# Reading a minibinder's interface with a phosphatase

The starting design is a 70-residue, four-helix minibinder set against a protein-serine/threonine phosphatase from Phlebobranchia.

Target: NMNSIHEITPTLYLCGVAALQNKESVLNKRIGLIVNATIDLGNQSWNGKIDIVRVPVNDVPTAQLSPYFDKVADLLHKNCQNGTRCLVHCVAGVSRSATLCIVYLMKYHRMSLRDAHTHVKSRRPFIRPNAGFWKQLVEYEKKIYGRNSVKMVQSSIGLIPDVYVAETRNMVPFFGRSRR

Starting design: EKIKKKILKLFLKDNSYYSVLMYLVENNFDEKQVEKVYKILRKRLKEQKDYFQLFELENLYRSYLKKINQ

Co-folded model of the target and the binder:
Amino acid sequence: NMNSIHEITPTLYLCGVAALQNKESVLNKRIGLIVNATIDLGNQSWNGKIDIVRVPVNDVPTAQLSPYFDKVADLLHKNCQNGTRCLVHCVAGVSRSATLCIVYLMKYHRMSLRDAHTHVKSRRPFIRPNAGFWKQLVEYEKKIYGRNSVKMVQSSIGLIPDVYVAETRNMVPFFGRSRR
Amino acid sequence: EKIKKKILKLFLKDNSYYSVLMYLVENNFDEKQVEKVYKILRKRLKEQKDYFQLFELENLYRSYLKKINQ
Repeated sequence: NMNSIHEITPTLYLCGVAALQNKESVLNKRIGLIVNATIDLGNQSWNGKIDIVRVPVNDVPTAQLSPYFDKVADLLHKNCQNGTRCLVHCVAGVSRSATLCIVYLMKYHRMSLRDAHTHVKSRRPFIRPNAGFWKQLVEYEKKIYGRNSVKMVQSSIGLIPDVYVAETRNMVPFFGRSRR
Repeated sequence: EKIKKKILKLFLKDNSYYSVLMYLVENNFDEKQVEKVYKILRKRLKEQKDYFQLFELENLYRSYLKKINQ
């Protein structure tokens, strides 16, 4: 549900802006750090009790989110190790913020990209990082592990990660870009 | 209601158009408003040739129509 905050780990939460409108829901989770992954949404005031870090990136395939991968993952790790609960959000809570959660799990929970994506999707089933962010995740996995668990593949609907392949089986073929 | 419309404007600025339709359906926007926004998003996705999002948008809208016709 777009109005929900989802627990990724006991100390890491993921949502979109709709969930932030219910201040009580956020306060009841005792969040101490918010990562705001939007350009257009200003930081909300939480009476000085919540630290806020911005990741001002649009949700478009050409946007560069990867310069923030290590910075955000390290910040989340430091706070989570201290027992501080963290919330990562963007507008819809499906692409930018989901990608940052995946990176954190890869770096500090020793998960492959495939396993980290599976974990986050099991907690928030409608996450959908854009194809450009998937390219950046694939590059990041190679950087930190020397190998890849997910690859980008050409399909009838464009370049997608192989984790999306089963979902595309019933799509209308894109005649201009595929051959029999 | 006013808060829901403010959030909708934020979603419409964000390029995850599938998420816009999901937000509308989950927050009980009326059928005419859902249809209006769906048509706008479909046109944008066709112009951008973003066939993956178009596929997801069409599936979600089809499911919505089945739900409201029950």

Binder helices 1 and 2 lie against target Met2, Ala18, Gln21, Val91 and Ala92, while helix 4 meets target Arg128 and the stretch from Ile157 to Met171. All structures and binding effects here are computed, not measured, and may be mistaken. Each mutant is compared with the parent, the best design so far.

## 1. I7N + S19G

Binder Ile7 rests on target Ala18 and Gln21, while Ser19 only grazes the target. How does this mutant fare?

Prediction: It scores below the parent. Asn7 hydrogen-bonds to target Gln21, which probably fails to repay the lost nonpolar packing, though glycine may also loosen helix 2.

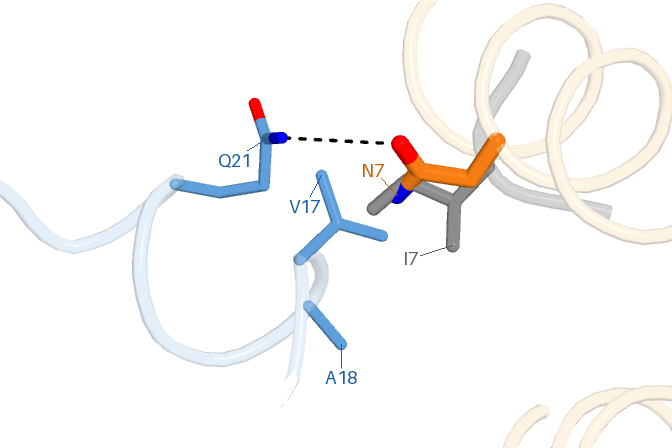
I7N beside target Val17, Ala18 and Gln21, with the old side chain gray, the new one orange and target residues blue. Dashes in these pictures mark polar contacts in a single prediction; the text counts only contacts that most of the models share.

## 2. F11L

Phe11, in binder helix 1, sits against target Met2, Val91 and Ala92. What does leucine do here?

Prediction: Binding is improved, and F11L is carried forward. Leu11 keeps all three partners, suggesting that a smaller nonpolar side chain fits this patch more comfortably.

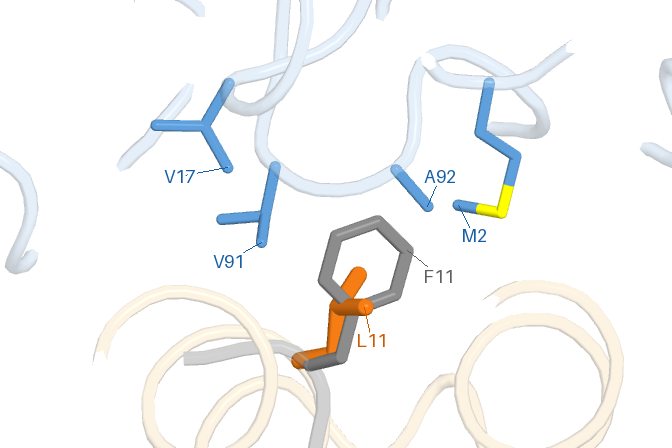
F11L with target Met2, Val17, Val91 and Ala92.

## 3. L11W

Binder Leu11 now occupies that same patch. What does tryptophan do?

Prediction: The mutant scores far below the parent. Trp11 adds contact with target Val17 and a hydrogen bond to the Val91 backbone, yet the ranking of leucine over both aromatics suggests limited room.

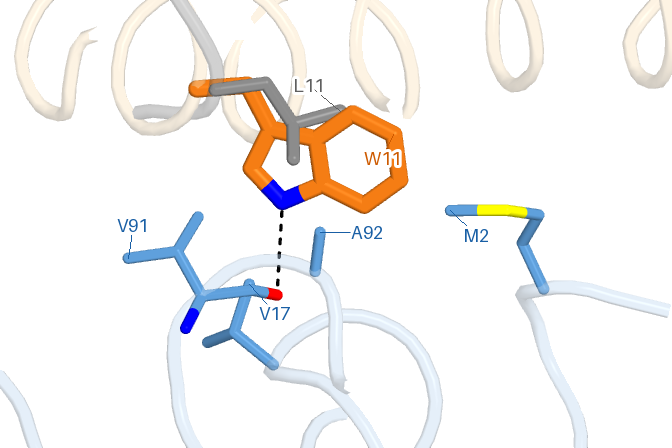
L11W with target Met2, Val17, Val91 and Ala92.

## 4. K13Y + D14E + F52H + L54D

Binder Lys13 and Asp14 form salt bridges with target Asp40 and Arg96, respectively. Phe52 touches target Arg128, Asn130, Ile160 and Tyr164, and Leu54 touches Phe175. What follows these swaps?

Prediction: Binding is greatly reduced, and the pose shifts. Tyr13 hydrogen-bonds to target Asp40 and Glu14 keeps its bridge, but His52 reaches only Ile157 and Ile160, and Asp54 hardly makes contact. Making helix 4 more polar may be the cost.

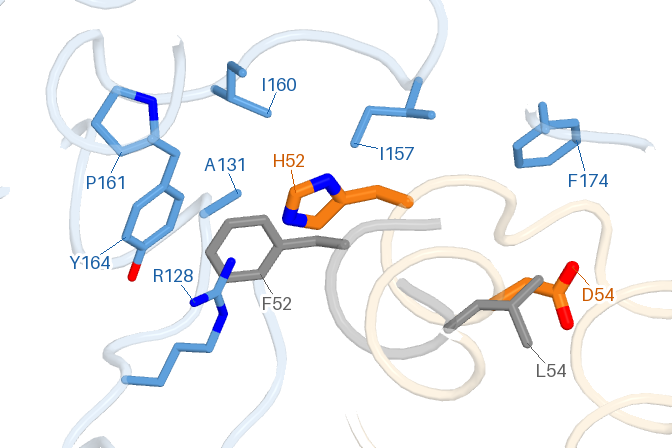
F52H + L54D near target Arg128, Ile157, Ile160, Tyr164 and Phe174.

## 5. Y23R + K46V + F55Y + N59P

Binder Tyr23 touches target Met2, and Phe55 lies on Ile157, Thr168 and Met171. Binder Lys46 and Asn59 make little or no contact. Where does this mutant rank?

Prediction: Far below the parent. Arg23 and Tyr55 hydrogen-bond to target Asn3 and Glu167, respectively, but contacts elsewhere disappear. Proline, which disrupts helices, is one suspect.

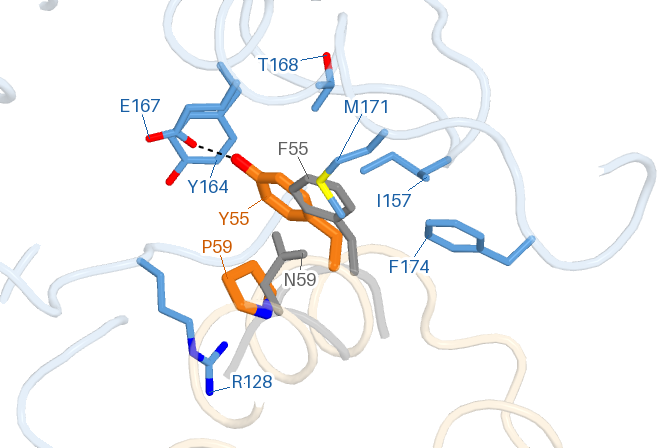
F55Y + N59P near target Ile157, Glu167, Thr168 and Met171.

## 6. F52M + E56D

In binder helix 4, Phe52 lies by target Ile160 and Tyr164. Glu56 pairs with target Arg128 but also approaches the like-charged Glu167. What is the effect?

Prediction: The mutant scores above the parent and replaces it. Met52 still touches target Asn130, Ile160 and Tyr164, while Asp56 keeps the salt bridge without nearing Glu167. Less repulsion could explain the gain, as could methionine's flexibility.

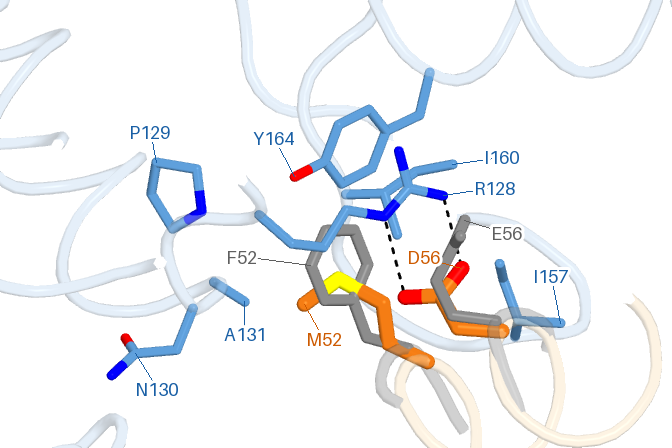
F52M + E56D near target Arg128, Asn130, Ile160 and Tyr164.

## 7. I7Q + D14Q + S16G + N59G

Binder Ile7 meets target Ala18 and Gln21, Asp14 pairs with Arg96, Ser16 skims Asp59, and Asn59 touches Met171. How does binding respond?

Prediction: It is sharply reduced, and no reliable pose emerges. The new contacts are therefore unknown, though giving up both a nonpolar side chain and a salt bridge is a plausible cause.

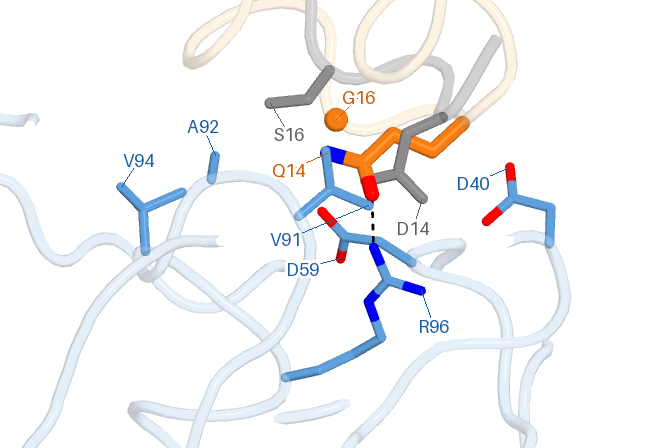
D14Q + S16G near target Asp59, Val91, Ala92 and Arg96.

## 8. E26L + D56W

Binder Glu26 touches target Asn1 and hydrogen-bonds to the Met2 backbone, while Asp56 pairs with Arg128. What happens with hydrophobic replacements?

Prediction: The score falls far below the parent's. Leu26 touches only target Met2, and Trp56 spreads over Arg128, Tyr164 and Glu167. That packing apparently cannot replace the two polar interactions.

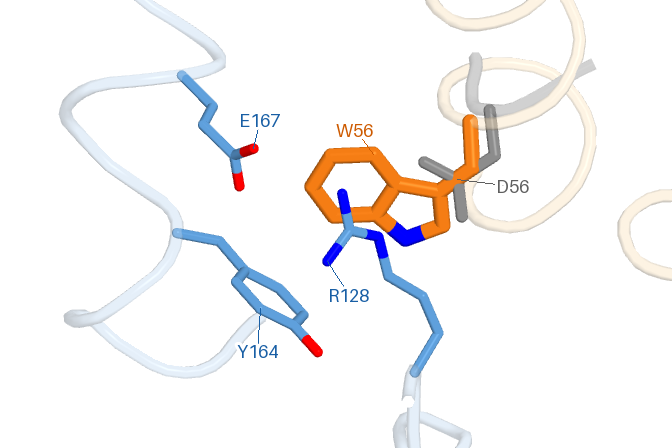
D56W with target Arg128, Tyr164 and Glu167.

## 9. S16Q + K46I + K49G + Y51G

Ser16, in a binder loop, brushes target Asp59, Ala92 and Val94. Binder Tyr51 touches target Ile157, and neither lysine makes steady contact. How does the mutant compare?

Prediction: Binding is improved, making this the new parent. Gln16 hydrogen-bonds to target Asp59 and rests on Ala92, while Gly51 nearly loses contact. Glutamine's reach may help, but no mutant tests it alone.

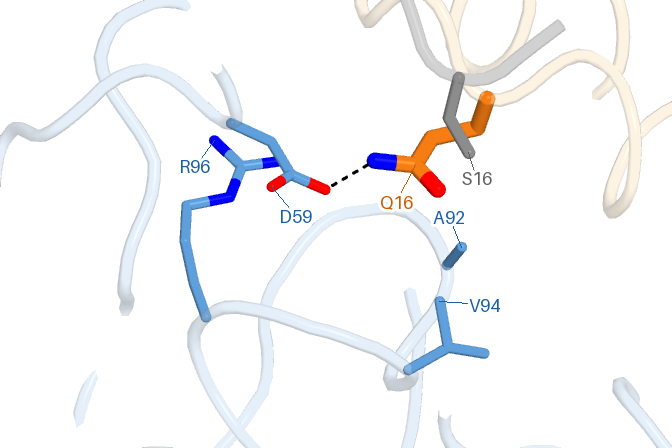
S16Q with target Asp59, Ala92, Val94 and Arg96.

## 10. M22L + D30S + K39E + L60I

Met22, in binder helix 2, lies against target Met2 and Phe126. The other three residues have no lasting target contact. What changes?

Prediction: The mutant scores above the parent, and all four swaps are kept. Leu22 retains both partners, and binder Gln16 and Tyr18 settle onto target Val94, though Lys13 loses its salt bridge. The contacts do not reveal which swap helps.

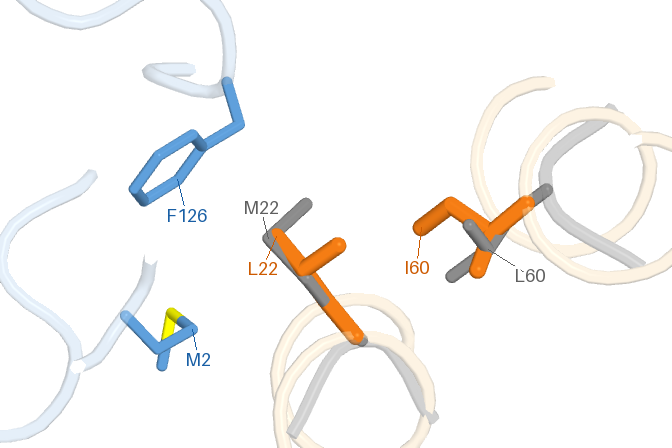
M22L + L60I, shown with target Met2 and Phe126.

## 11. Q16D + L22A + N27D + L54I

Binder Gln16 and Asn27 hydrogen-bond to target Asp59 and Asn3, respectively. Leu22 touches target Met2 and Phe126, and Leu54 touches Phe174. What is the result?

Prediction: Binding is reduced, with a shifted pose. Asp16 gains a salt bridge to target Arg128 but sits near the like-charged Asp59. Ala22 no longer reaches target Phe126, and Asp27 and Ile54 lose contact, so several causes are possible.

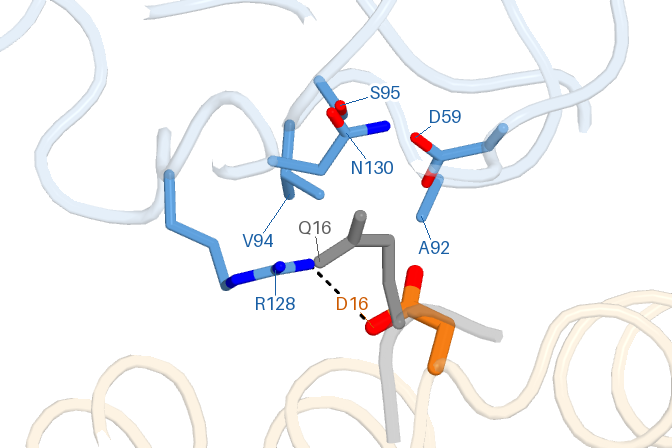
Q16D near target Asp59, Val94, Ser95 and Arg128.

## 12. L10I

Leu10, in binder helix 1, meets target Val17 and Leu41. How does its isomer perform?

Prediction: This single swap scores far below the parent. Ile10 leaves both partners for target Val91. Branching closer to the backbone probably points the side chain away from the patch leucine fills.

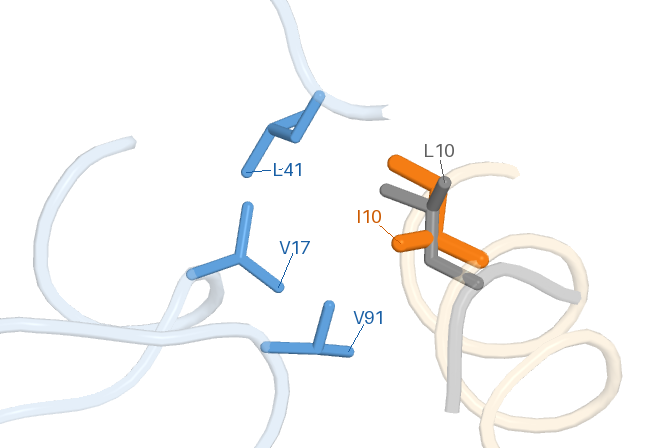
L10I with target Val17, Leu41 and Val91.

## 13. I7H + Y18V + E26V + R42L

Binder Ile7 touches target Ala18 and Gln21. Tyr18 hydrogen-bonds to the backbone of target Phe126 and Arg128, and Glu26 to that of Met2. Binder Arg42 lies near the like-charged target Arg180. How do these swaps add up?

Prediction: Binding is strongly reduced. His7 keeps only target Ala18, and both valines lose contact. Leu42 removes the repulsion, but the missing hydrogen bonds and packing likely outweigh that.

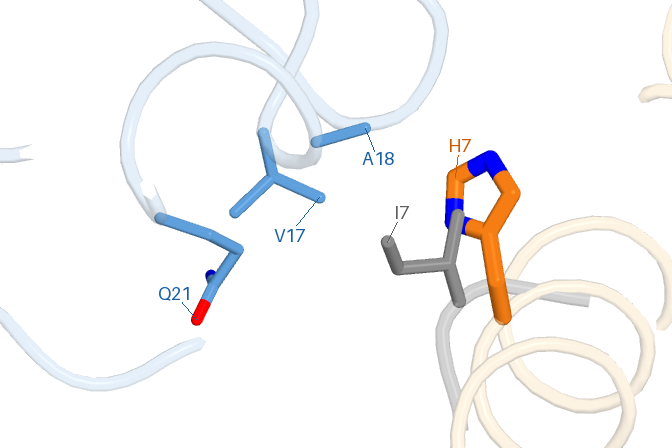
I7H with target Val17, Ala18 and Gln21.

## 14. D56L + E58P

In binder helix 4, Asp56 pairs with target Arg128, and Glu58 leans on Phe174. Where does this mutant land?

Prediction: It scores far below the parent. Leu56 touches target Arg128 and Met171 but forms no salt bridge, and Pro58 meets Phe175. Either the lost charge or a distorted helix could be responsible.

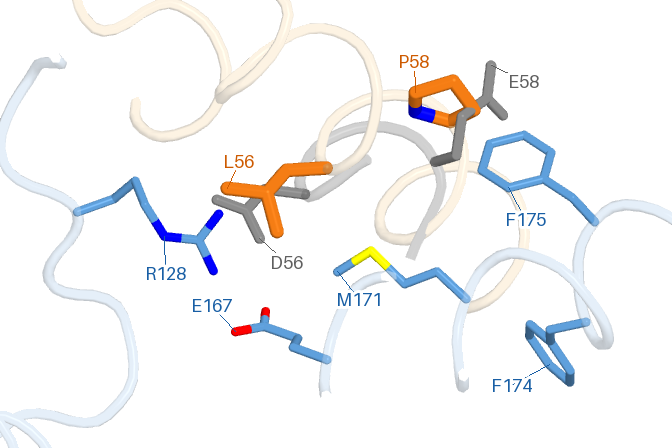
D56L + E58P near target Arg128, Met171, Phe174 and Phe175.

## 15. Y38F + R42K

In binder helix 3, Tyr38 has no steady target contact, and Arg42 is close to target Arg180. What do these swaps do?

Prediction: Binding is essentially unchanged, so the parent stays. Phe38 still makes no steady contact, and Lys42 sits near target Arg177, apparently trading one repulsion for another.

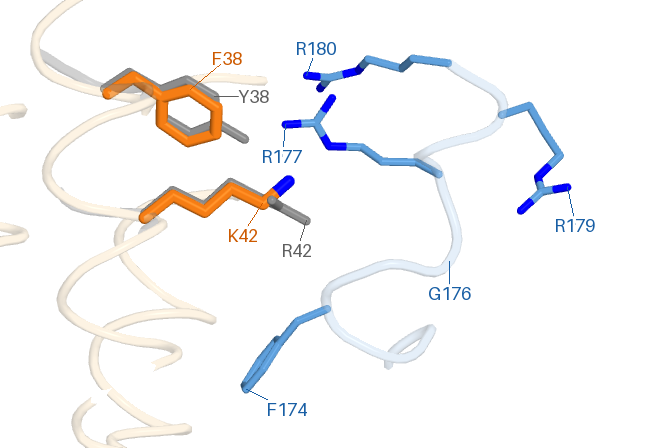
Y38F + R42K near target Arg177, Arg179 and Arg180.

## What this target wants

The best design is mutant 10, which carries the swaps from mutants 2, 6, 9 and 10. It scores far above the start, with a confidently modelled interface.

Final design: EKIKKKILKLLLKDNQYYSVLLYLVENNFSEKQVEKVYEILRKRLIEQGDGMQLFDLENIYRSYLKKINQ

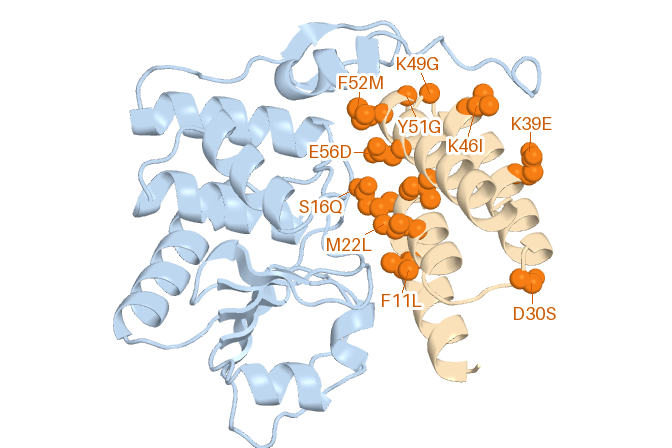
The final complex, with the target pale blue, the binder pale orange and side chains that differ from the start as orange spheres.

The predictions favor well-fitted aliphatic side chains on binder helix 1: Ile7 on target Ala18 and Gln21, Leu10 on Val17 and Leu41, and Leu11 on Met2, Val91 and Ala92. Only positions 10 and 11 are tested by single swaps, so the other preferences are less certain. Further packing comes from binder Leu22 on target Met2 and Phe126, and from Met52, Leu54 and Phe55 along the target's Tyr164 to Phe174 stretch.

They also favor polar anchors: binder Asp14 and Asp56 for target Arg96 and Arg128, a neutral Gln16 for target Asp59, and binder Tyr18 and Glu26 for backbone hydrogen bonds.

They argue against isoleucine at binder position 10, aromatic bulk at 11, polar residues at 7, hydrophobic replacements at 26 or 56, and proline in helix 4. A new hydrogen bond alone is no guarantee of better predicted binding.